# Swaps in an antibody Fv against YscB

The target was the chaperone protein YscB from Yersinia pestis: MQNLLKNLAASLGRKPFVADKQGVYRLTIDKHLVMLAPHGSELVLRTPIDAPMLREGNNVNVTLLRSLMQQALAWAKRYPQTLVLDDCGQLVLEARLRLQELDTHGLQEVINKQLALLEHLIPQLTPFSVASRVGWN

The starting Fv, numbered sequentially along each chain, was: VH: QVQLVQSGAEVKKPGASVKVSCKAFGYDFFDHYIHWVRQAPGQGLEWVGWIRLASGRTNYAQKFQGRVTMTRDTSISTAYMELSRLRSDDTAVYYCARGSIIQPYNNIWGQGTMVTVSS VL: DIQMTQSPSSVSASVGDRVTIACRASESVRRKLNWYQQRPGKAPQLLIYAASYLESGVPSRFSGSGSGTDFTLTINSLQPEDFATYYCQQTFSDPTTFGGGTKLEIK

The predicted pose of the binder on its target:
């Protein structure tokens, strides 16, 4: 894992990433946070998403949540990411990867998919935004 | 076989518009950028702008603001660049090039589209 | 905008020579500096990214170095296919910018 992240940082022209006391690496790329942590034989990627419209508990919020669930199903064929809620009810974009099958190229690819999905999702989660639909469904 | 294939050469008169297409093969189109870079005869590379394919968000070089529009159709893996109010100094080869959000270098280039603007 | 200055604008060299091409940024781009090769009539091809990393399939006679504002591309033991124009590109900030190019010609 350390060599994987060392190689990633170097290939991005960045200083080596440093884990916190819990072993979590926090990467900021294109203004998006990607948290990476080992969990057993897996590497887990997480990005918390600020979605205040989902916390209001009205019919508009329910419609948006249903749309997000439908979108997550549609992308599951090509993207390892899922949408989850954490213990505090915060929306999180998450991917779980098998460490022994992962090289630097594969990690870059999954992080790039994380960033692309965030680029797609965040405009749908701001007030008064008109979301563009992606043609994968 | 990852590649970008562009539409054919165009001859236009001053004041006209041109729309160049760039079709992607062999990779997930959605999760990348397409950059547009032009090269006038005998000159260097000039960045025109990029389009993020996941959102449709664009960023144009200041020189082209108000004259360029970049779009995409993810269902056919195709990006477009339209340049309006053409002048003779817009004569160039126009390239599309792939980048990713995490690695913004351009590792796959289209073959180029010659656009000639003459009266 | 970050301006990229390449020197020299052209170089004449022989097969087997060692050639060094310089690229200078108007402000620090850290290591976010790429090198491209363009043969006549062809699209550019990526050689080096992050100042010193070779793209897959690029011969080891190519190397890059530098950080901050000053960068070099070095070609060891020049081959006939290396006669081309070389461009640097910064990707540290938008707008991304290219150097003016260095034409490498056969002596």
């Amino acid at each position: 894992m350390q060599n994987l992240l060392k190689n990633l940082a170097a290939s991005l022209g960045r200083k080596p990433f440093v884990a916190d006391k819990q072993g979590v690496y926090r990467l900021t790329i294109d203004k998006h946070l990607v948290m990476l942590a080992p969990h057993g034989s897996e590497l887990v990627l997480r990005t918390p998403i600020d979605a205040p419209m989902l916390r209001e508990g009205n019919n508009v919020n329910v419609t948006l949540l249903r749309s997000l669930m439908q979108q997550a199903l549609a992308w599951a064929k090509r993207y390892p990411q899922t949408l989850v809620l954490d213990d505090c009810g915060q929306l999180v974009l998450e991917a779980r990867l098998r460490l022994q099958e992962l090289d630097t190229h594969g990690l870059q690819e999954v992080i790039n998919k994380q960033l692309a999905l965030l680029e797609h999702l965040i405009p749908q989660l701001t007030p008064f935004s008109v979301a563009s639909r992606v043609g994968w469904n | 076989q990852v590649q970008l294939v562009q539409s054919g050469a165009e001859v236009k008169k001053p004041g006209a518009s041109v729309k160049v297409s760039c079709k992607a093969f062999g990779y997930d189109f959605f999760d990348h950028y397409i950059h547009w870079v032009r090269q006038a005869p005998g000159q260097g590379l000039e960045w025109v702008g990029w389009i993020r394919l996941a959102s449709g968000r664009t960023n144009y070089a200041q020189k082209f603001q108000g004259r360029v529009t970049m779009t995409r159709d993810t269902s056919i893996s195709t990006a477009y660049m339209e340049l309006s109010r053409l002048r003779s100094d817009d004569t160039a080869v126009y390239y599309c090039a792939r980048g990713s959000i995490i690695q913004p270098y351009n590792n796959i280039w289209g073959q180029g589209t010659m656009v000639t603007v003459s009266s | 905008d970050i301006q990229m200055t390449q020197s020299p604008s052209s170089v004449s060299a022989s097969v087997g020579d060692r050639v060094t091409i310089a690229c200078r940024a108007s402000e620090s781009v850290r290591r976010k500096l790429n090198w491209y090769q363009q043969r006549p009539g062809k699209a550019p091809q990526l050689l080096i990214y992050a100042a010193s990393y070779l793209e897959s399939g690029v011969p080891s006679r190519f190397s890059g170095s530098g950080s901050g504002t000053d960068f070099t591309l070095t070609i060891n033991s020049l081959q006939p296919e290396d006669f081309a124009t070389y461009y640097c590109q910064q990707t540290f900030s938008d707008p991304t910018t290219f150097g003016g190019g260095t034409k490498l010609e056969i002596k």

All structures and binding effects described here were computed rather than measured, so however plausible, they remain predictions.

## VH R52→N/I101→F and VL Y53→I

These swaps were predicted to be harmless but no help, and the starting design stayed. In CDR-H2, VH N52 replaced the arginine's salt bridges to target D30 and E119 with a hydrogen bond to E119. In CDR-H3, the larger VH F101 still lay against target L115 and A116 and reached W136, perhaps offsetting that loss. VL I53 kept target S11 but lost A10.

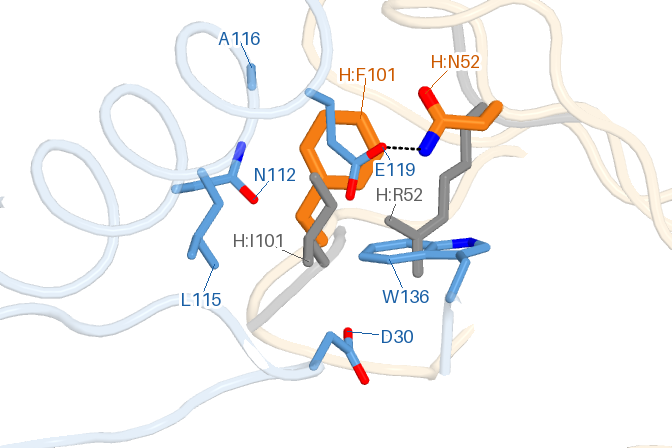
VH I101→F/R52→N near target D30, L115, E119 and W136, with old side chains gray, new ones orange and target residues blue. In every panel, a dashed line is a polar contact in that particular model; the text goes by what most predictions agree on, which may be fewer bonds.

## VH F30→I and VL A50→T/Y53→L

This design ranked far lower than the start and was dropped. In CDR-H1, the VH F30 ring had covered target A116 and H120, whereas isoleucine met V134 and W136, and neighboring VH D31 lost its backbone hydrogen bond to target N112. In CDR-L2, VL T50 gained a hydrogen bond to the target S11 backbone, while VL L53 lost target A10. A loosened CDR-H1 may have contributed.

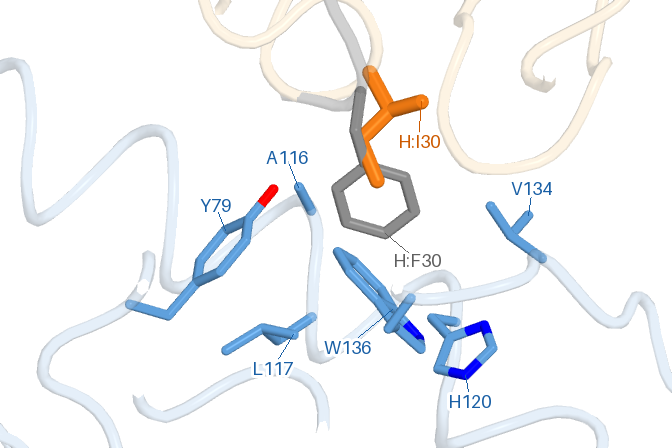
VH F30→I with target A116, H120, V134 and W136.

## VH D31→E and VL D94→R

Predicted affinity decreased with this pair, so the start remained the best design so far. The longer VH E31 hydrogen-bonded to target Y79. In CDR-L3, VL R94 reached target G135, W136 and N137, where aspartate had made no lasting contact. Meanwhile VH D28 lost its salt bridge to target K113, but the contacts did not clearly explain the decline.

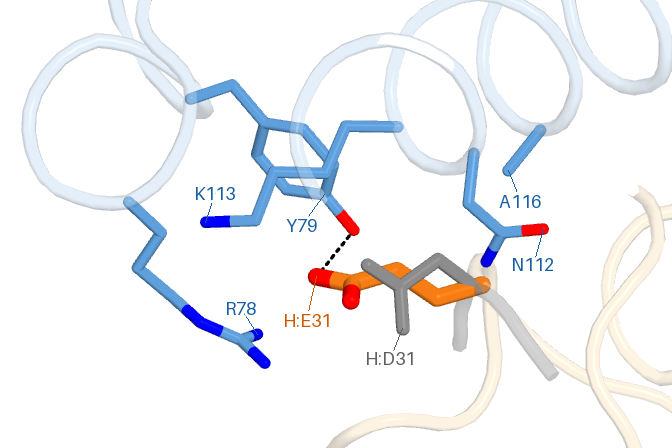
VH D31→E with target Y79, N112, K113 and A116.

## VH D31→E/S100→L/Q103→R

The result was a better predicted binder and became the best design so far. VH E31 again reached target Y79 while keeping its backbone bond to N112. In CDR-H3, VH L100 rested against target N112, which serine had only grazed. VH R103 kept the glutamine's contact with target L12 and hydrogen bond to Q108 but lost the bonds to S11. Fuller packing around target N112 may have helped, though no swap was tested alone.

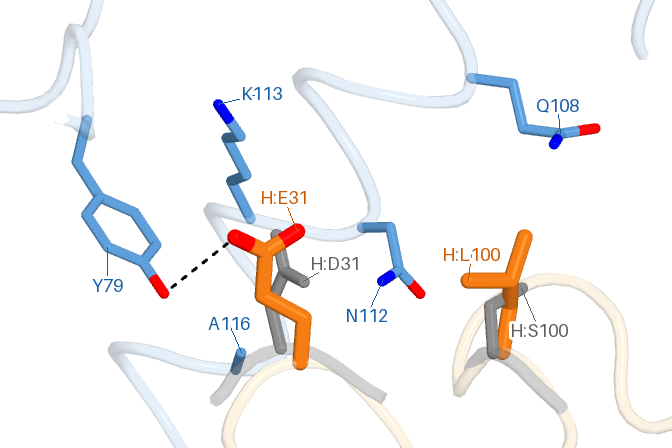
VH D31→E/S100→L with target Y79, Q108, N112 and K113.

## VH A54→R/S55→A/R57→N

These CDR-H2 swaps were predicted to be very harmful and were discarded. VH A55 lacked the hydroxyl that had bonded to target E119, bonding through its backbone instead. VH N57 traded salt bridges with target D30 and E119 for a hydrogen bond to the R133 backbone. The bulky VH R54 reached target H120, and the Fv shifted, suggesting that the fit around E119 had been upset.

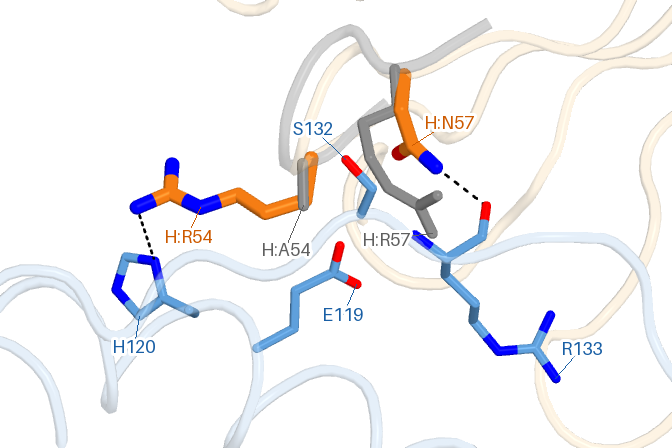
VH R57→N/A54→R near target E119, H120 and R133, with the old binder laid onto the new pose.

## VH D28→I/N107→D and VL R30→D

Predicted affinity increased, and all three swaps were carried forward. In CDR-L1, VL R30 had placed a positive charge near target K15. Aspartate only brushed target G13 and K15, but plausibly relieved the repulsion. VH I28 gave up a salt bridge to target R78 and a hydrogen bond to Y79, while VH position 107 had no stable target contact before or after.

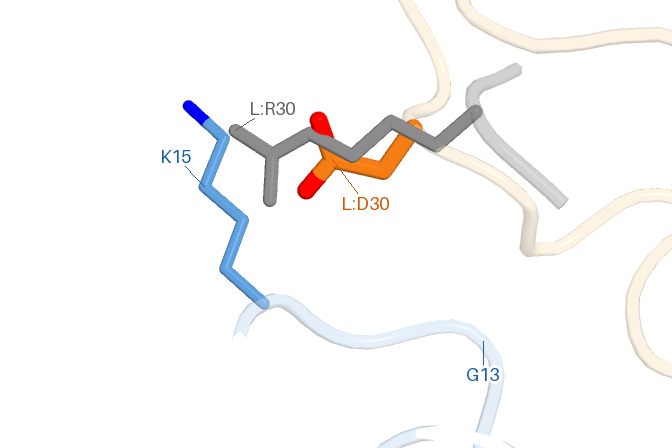
VL R30→D with target G13 and K15.

## VL D94→R/T96→L

This CDR-L3 pair ranked higher and gave the new best design so far. Unlike the aspartate, VL R94 formed a salt bridge with target D30, which also gained a hydrogen bond from VH Y33. VL position 96 made no lasting target contact as either residue, though an indirect effect was possible. VL R94 had met different partners in the earlier, poorer design, so its value probably depended on its surroundings.

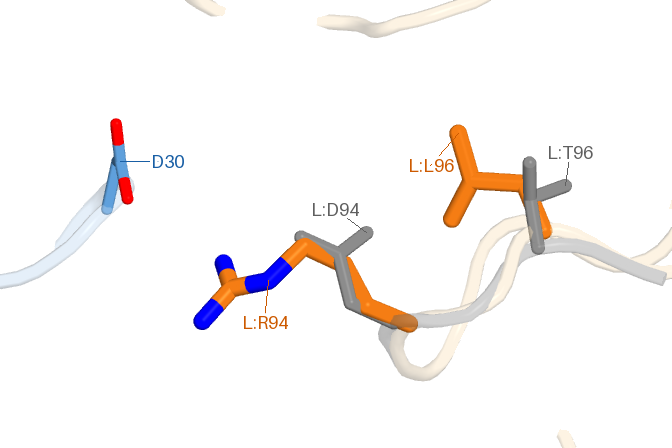
VL D94→R/T96→L with target D30.

## VH I101→L and VL K32→Q

The pair left predicted affinity about unchanged and was not kept. Like isoleucine, VH L101 lay against target L115 and A116 and bonded to N112 through its backbone, an interaction that needs no particular side chain. VL Q32 touched target G13 as lysine had, suggesting that the charge mattered little there.

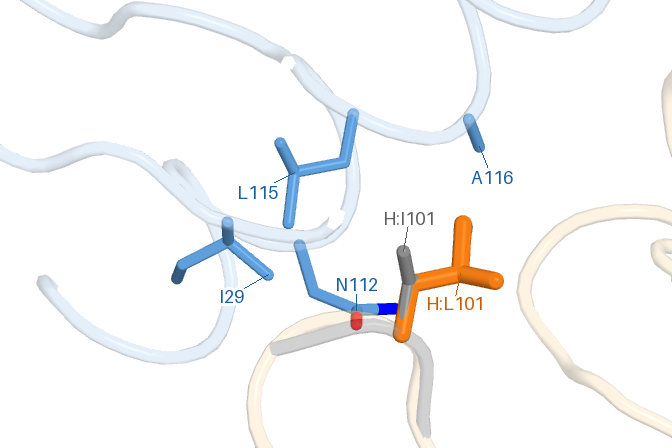
VH I101→L with target I29, N112, L115 and A116.

## VH L100→I/I101→L

Exchanging these isomers was predicted to be harmless, but the best design so far stood. VH I100, branched closer to the backbone, only skimmed target N112, where leucine had packed. VH L101 added packing against that same residue, possibly making up the difference.

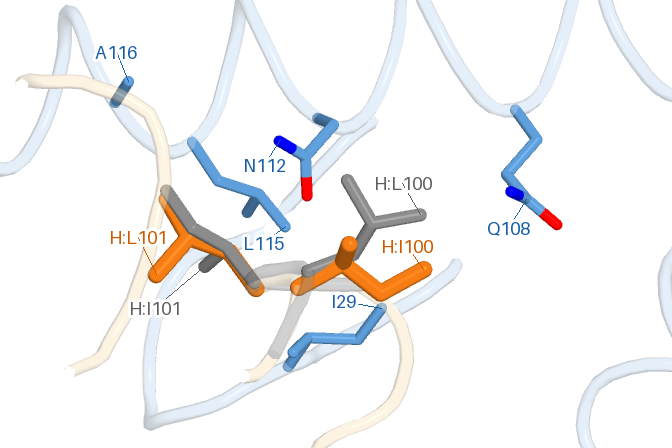
VH L100→I/I101→L with target Q108, N112, L115 and A116.

## VH R52→I/I101→L and VL Y53→H

This design ranked about level with the best design so far and was set aside. VH I52 still leaned on target E119 but lost the salt bridges to D30 and E119. VH L101 and VL H53 preserved their predecessors' contacts. New contacts from VH Y33 and W50 to target W136 may have compensated for the missing charge.

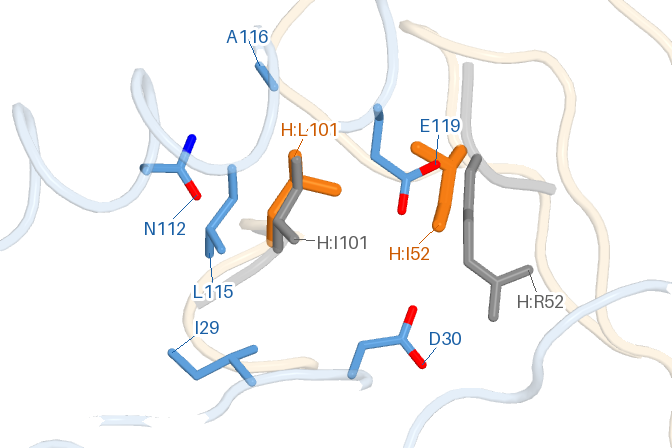
VH I101→L/R52→I with target D30, N112, L115 and E119.

## VH R52→I/L53→A and VL Y53→H

By the model, this variant was about as likely to bind, and it was not adopted. VH I52 again gave up the arginine's salt bridges, while VH R57 gained one to target D30, so nearby arginines may have covered for the loss. VH position 53 had no stable target contact either way, and the VL H53 ring sat on target A10 and S11 as tyrosine had.

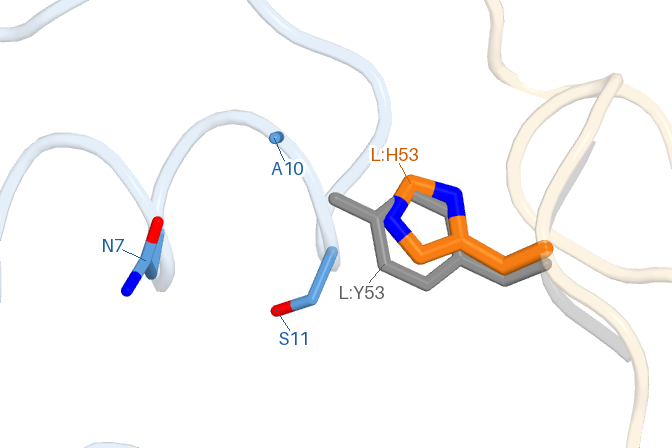
VL Y53→H with target N7, A10 and S11.

## VH I101→L and VL K32→R

These swaps were predicted to be neutral, and neither was retained. VH L101 once more reproduced the isoleucine's contacts. VL R32 kept the lysine's contact with target G13 and extended to R14, where added packing and repulsion between like charges may have canceled out.

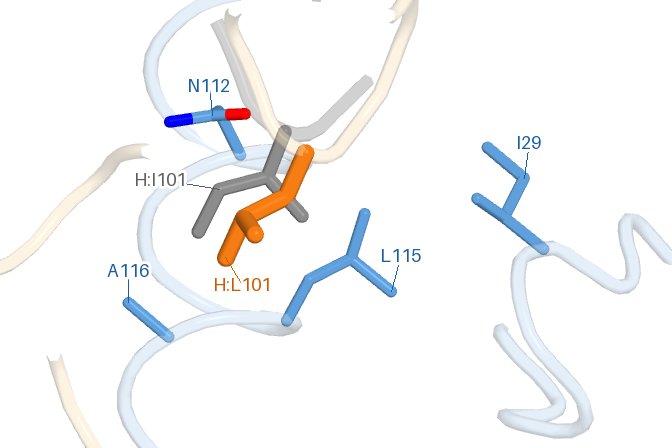
VH I101→L beside target I29, N112, L115 and A116.

## VH F30→W/A54→N/L100→N

Predicted affinity decreased sharply, and the design was dropped. Previously VH F30 had touched target Y79, VH A54 had fitted against target E119 and H120, and VH L100 had covered target N112. The new Fv could not be placed reliably, so its contacts were unknown. Crowding from the two larger side chains, or loss of the leucine's nonpolar surface, could have been responsible.

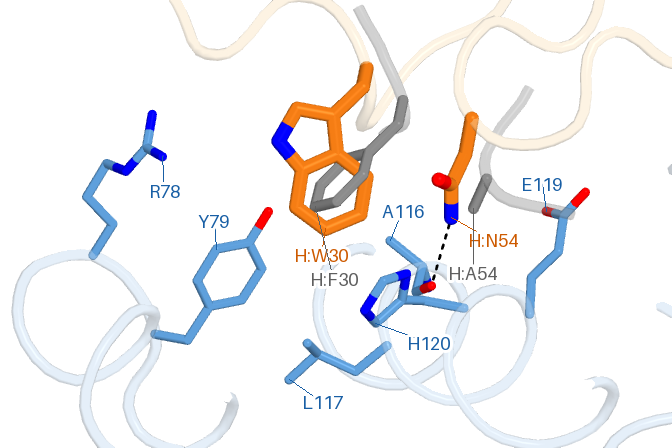
VH F30→W/A54→N with target Y79, A116, E119 and H120.

## VH L100→V/R103→I

This CDR-H3 pair ranked about the same and was not carried forward. The shorter VH V100 scarcely reached target N112. VH I103 lost the arginine's hydrogen bond to target Q108 but stayed against L12, suggesting that a nonpolar side chain could serve at this position without the charge.

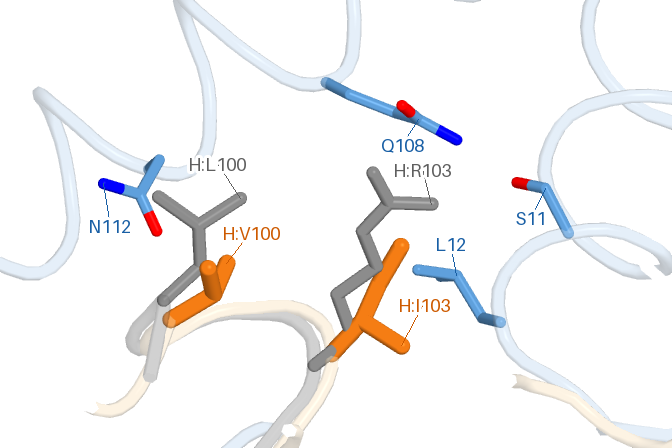
VH R103→I/L100→V with target S11, L12, Q108 and N112.

## VH F30→V/R103→L and VL Y53→W

The combination was neither a better nor a poorer predicted binder, so the best design so far stayed. VH V30 met target V134 instead of Y79, implying that a ring was not essential there. VH L103 kept target L12 but lost Q108. VL W53 covered target A10 and S11 like tyrosine and added a hydrogen bond to the A10 backbone.

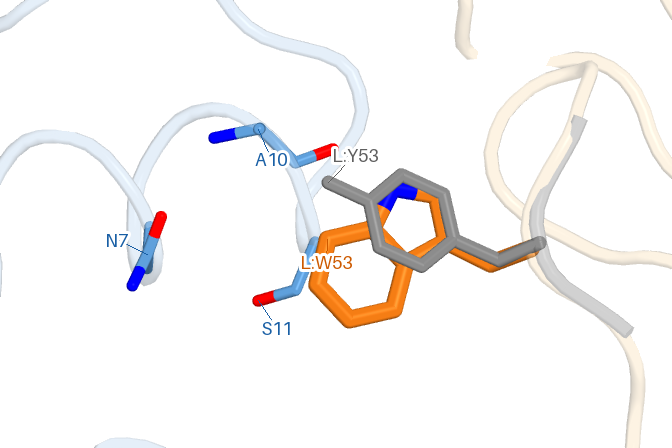
VL Y53→W with target N7, A10 and S11.

## VH E31→Y/R52→H/S55→V

By the model, this design was far less likely to bind, and it was rejected. The swaps removed the salt bridges from VH E31 to target K113 and from VH R52 to target D30 and E119, along with the VH S55 hydroxyl that bonded to target E119. No dependable structure emerged to show what replaced them. Losing these polar contacts together may have been too much.

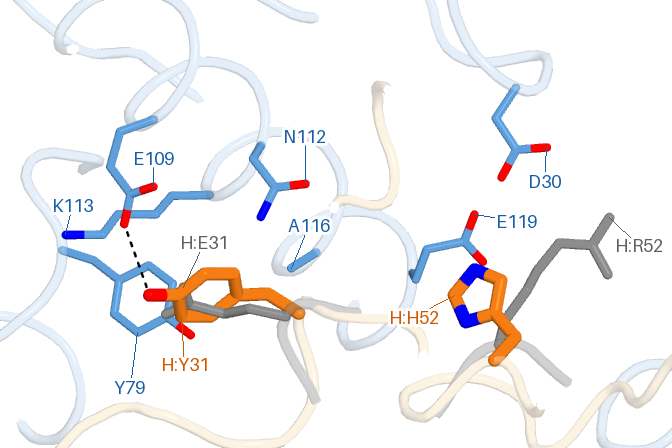
VH E31→Y/R52→H with target D30, Y79, K113 and E119.

## VH E31→Y/Y33→K/W50→K

This set ranked far lower and was discarded. VH Y31 still lay against target Y79 and gained a hydrogen bond to E109, but lost the K113 salt bridge. VH K33 hardly reached target D30, to which tyrosine had hydrogen-bonded, and VH K50 lost the tryptophan's faint contact with it. Flexible lysines apparently could not replace the rings, even near an acidic residue.

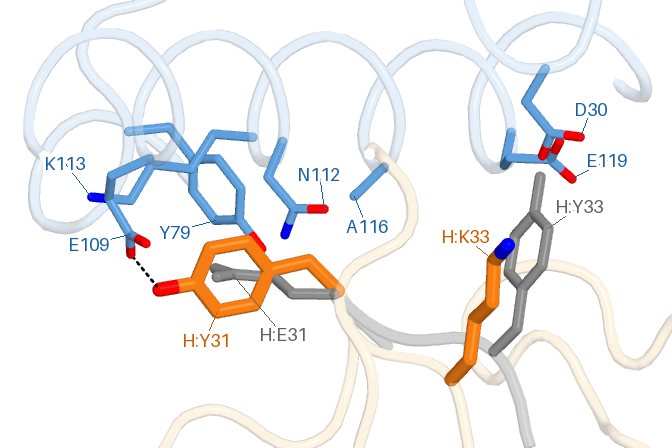
VH E31→Y/Y33→K with target D30, Y79, E109 and K113.

## VH E31→L/A54→D/R103→N

These swaps made a much poorer predicted binder and were not kept. VH L31 packed against target Y79 and K113 without the glutamate's polar bonds to them. VH D54 put a negative charge beside target E119, which lost its salbridge partner VH R52. VH N103 retained contacts with target L12 and Q108, making the other two swaps the likelier causes.

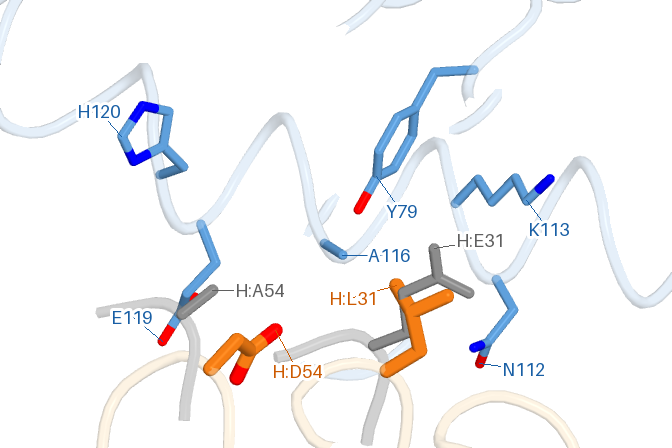
VH E31→L/A54→D with target Y79, K113, E119 and H120.

## VH L100→A and VL R94→N

Shortening these side chains was predicted to be harmful, and both swaps were dropped. VH A100 made only glancing contact with target N112. VL N94 lost the salt bridge to target D30, and VH Y33 also let go of that residue. Since weaker contact at VH position 100 had been tolerated with valine and isoleucine, the losses at target D30 probably mattered more.

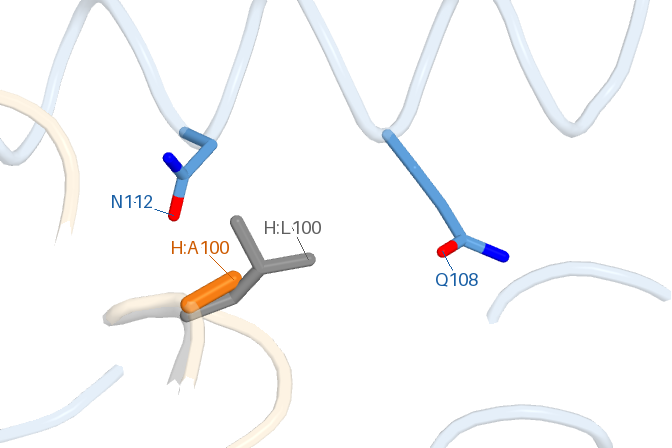
VH L100→A with target Q108 and N112.

## VH D28→I/D31→E/S100→L/Q103→R/N107→D and VL R30→D/D94→R/T96→L

The best design overall carried these eight swaps and ranked far higher than the start: VH: QVQLVQSGAEVKKPGASVKVSCKAFGYIFFEHYIHWVRQAPGQGLEWVGWIRLASGRTNYAQKFQGRVTMTRDTSISTAYMELSRLRSDDTAVYYCARGLIIRPYNDIWGQGTMVTVSS VL: DIQMTQSPSSVSASVGDRVTIACRASESVDRKLNWYQQRPGKAPQLLIYAASYLESGVPSRFSGSGSGTDFTLTINSLQPEDFATYYCQQTFSRPLTFGGGTKLEIK

Its interface was predicted with confidence. In this final model, VL D30 formed a salt bridge with target K15, and VH I28 rested against target R78.

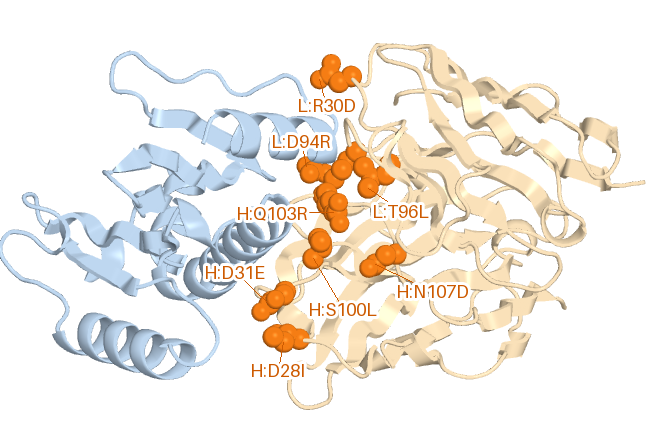
The whole final complex, with the target pale blue, the binder pale orange and side chains that differ from the start as orange spheres.

## What YscB wanted from a binder

The predictions favored aliphatic side chains at VH 100 to 102 against the target helix spanning Q108 to A116, with backbone hydrogen bonds to N112. VH I102, never varied, also reached target L12. VH 101 tolerated leucine or phenylalanine, and VH 103 accepted arginine, isoleucine or leucine.

Around this core, the preferred designs matched the target's charges: VH E31 by target K113 and Y79, VL D30 by target K15, VL R94 with VH Y33 at target D30, and VH S55 and R57 at target E119. VH R52 was replaceable by isoleucine or asparagine, and several aromatic rings suited VL 53 over target A10 and S11.

The predictions disfavored larger or acidic replacements for VH A54, uncharged replacements for VH E31, lysines at VH 33 and 50, and removing several polar partners of target E119 at once. Every design combined swaps, so these preferences for individual positions remain inferences.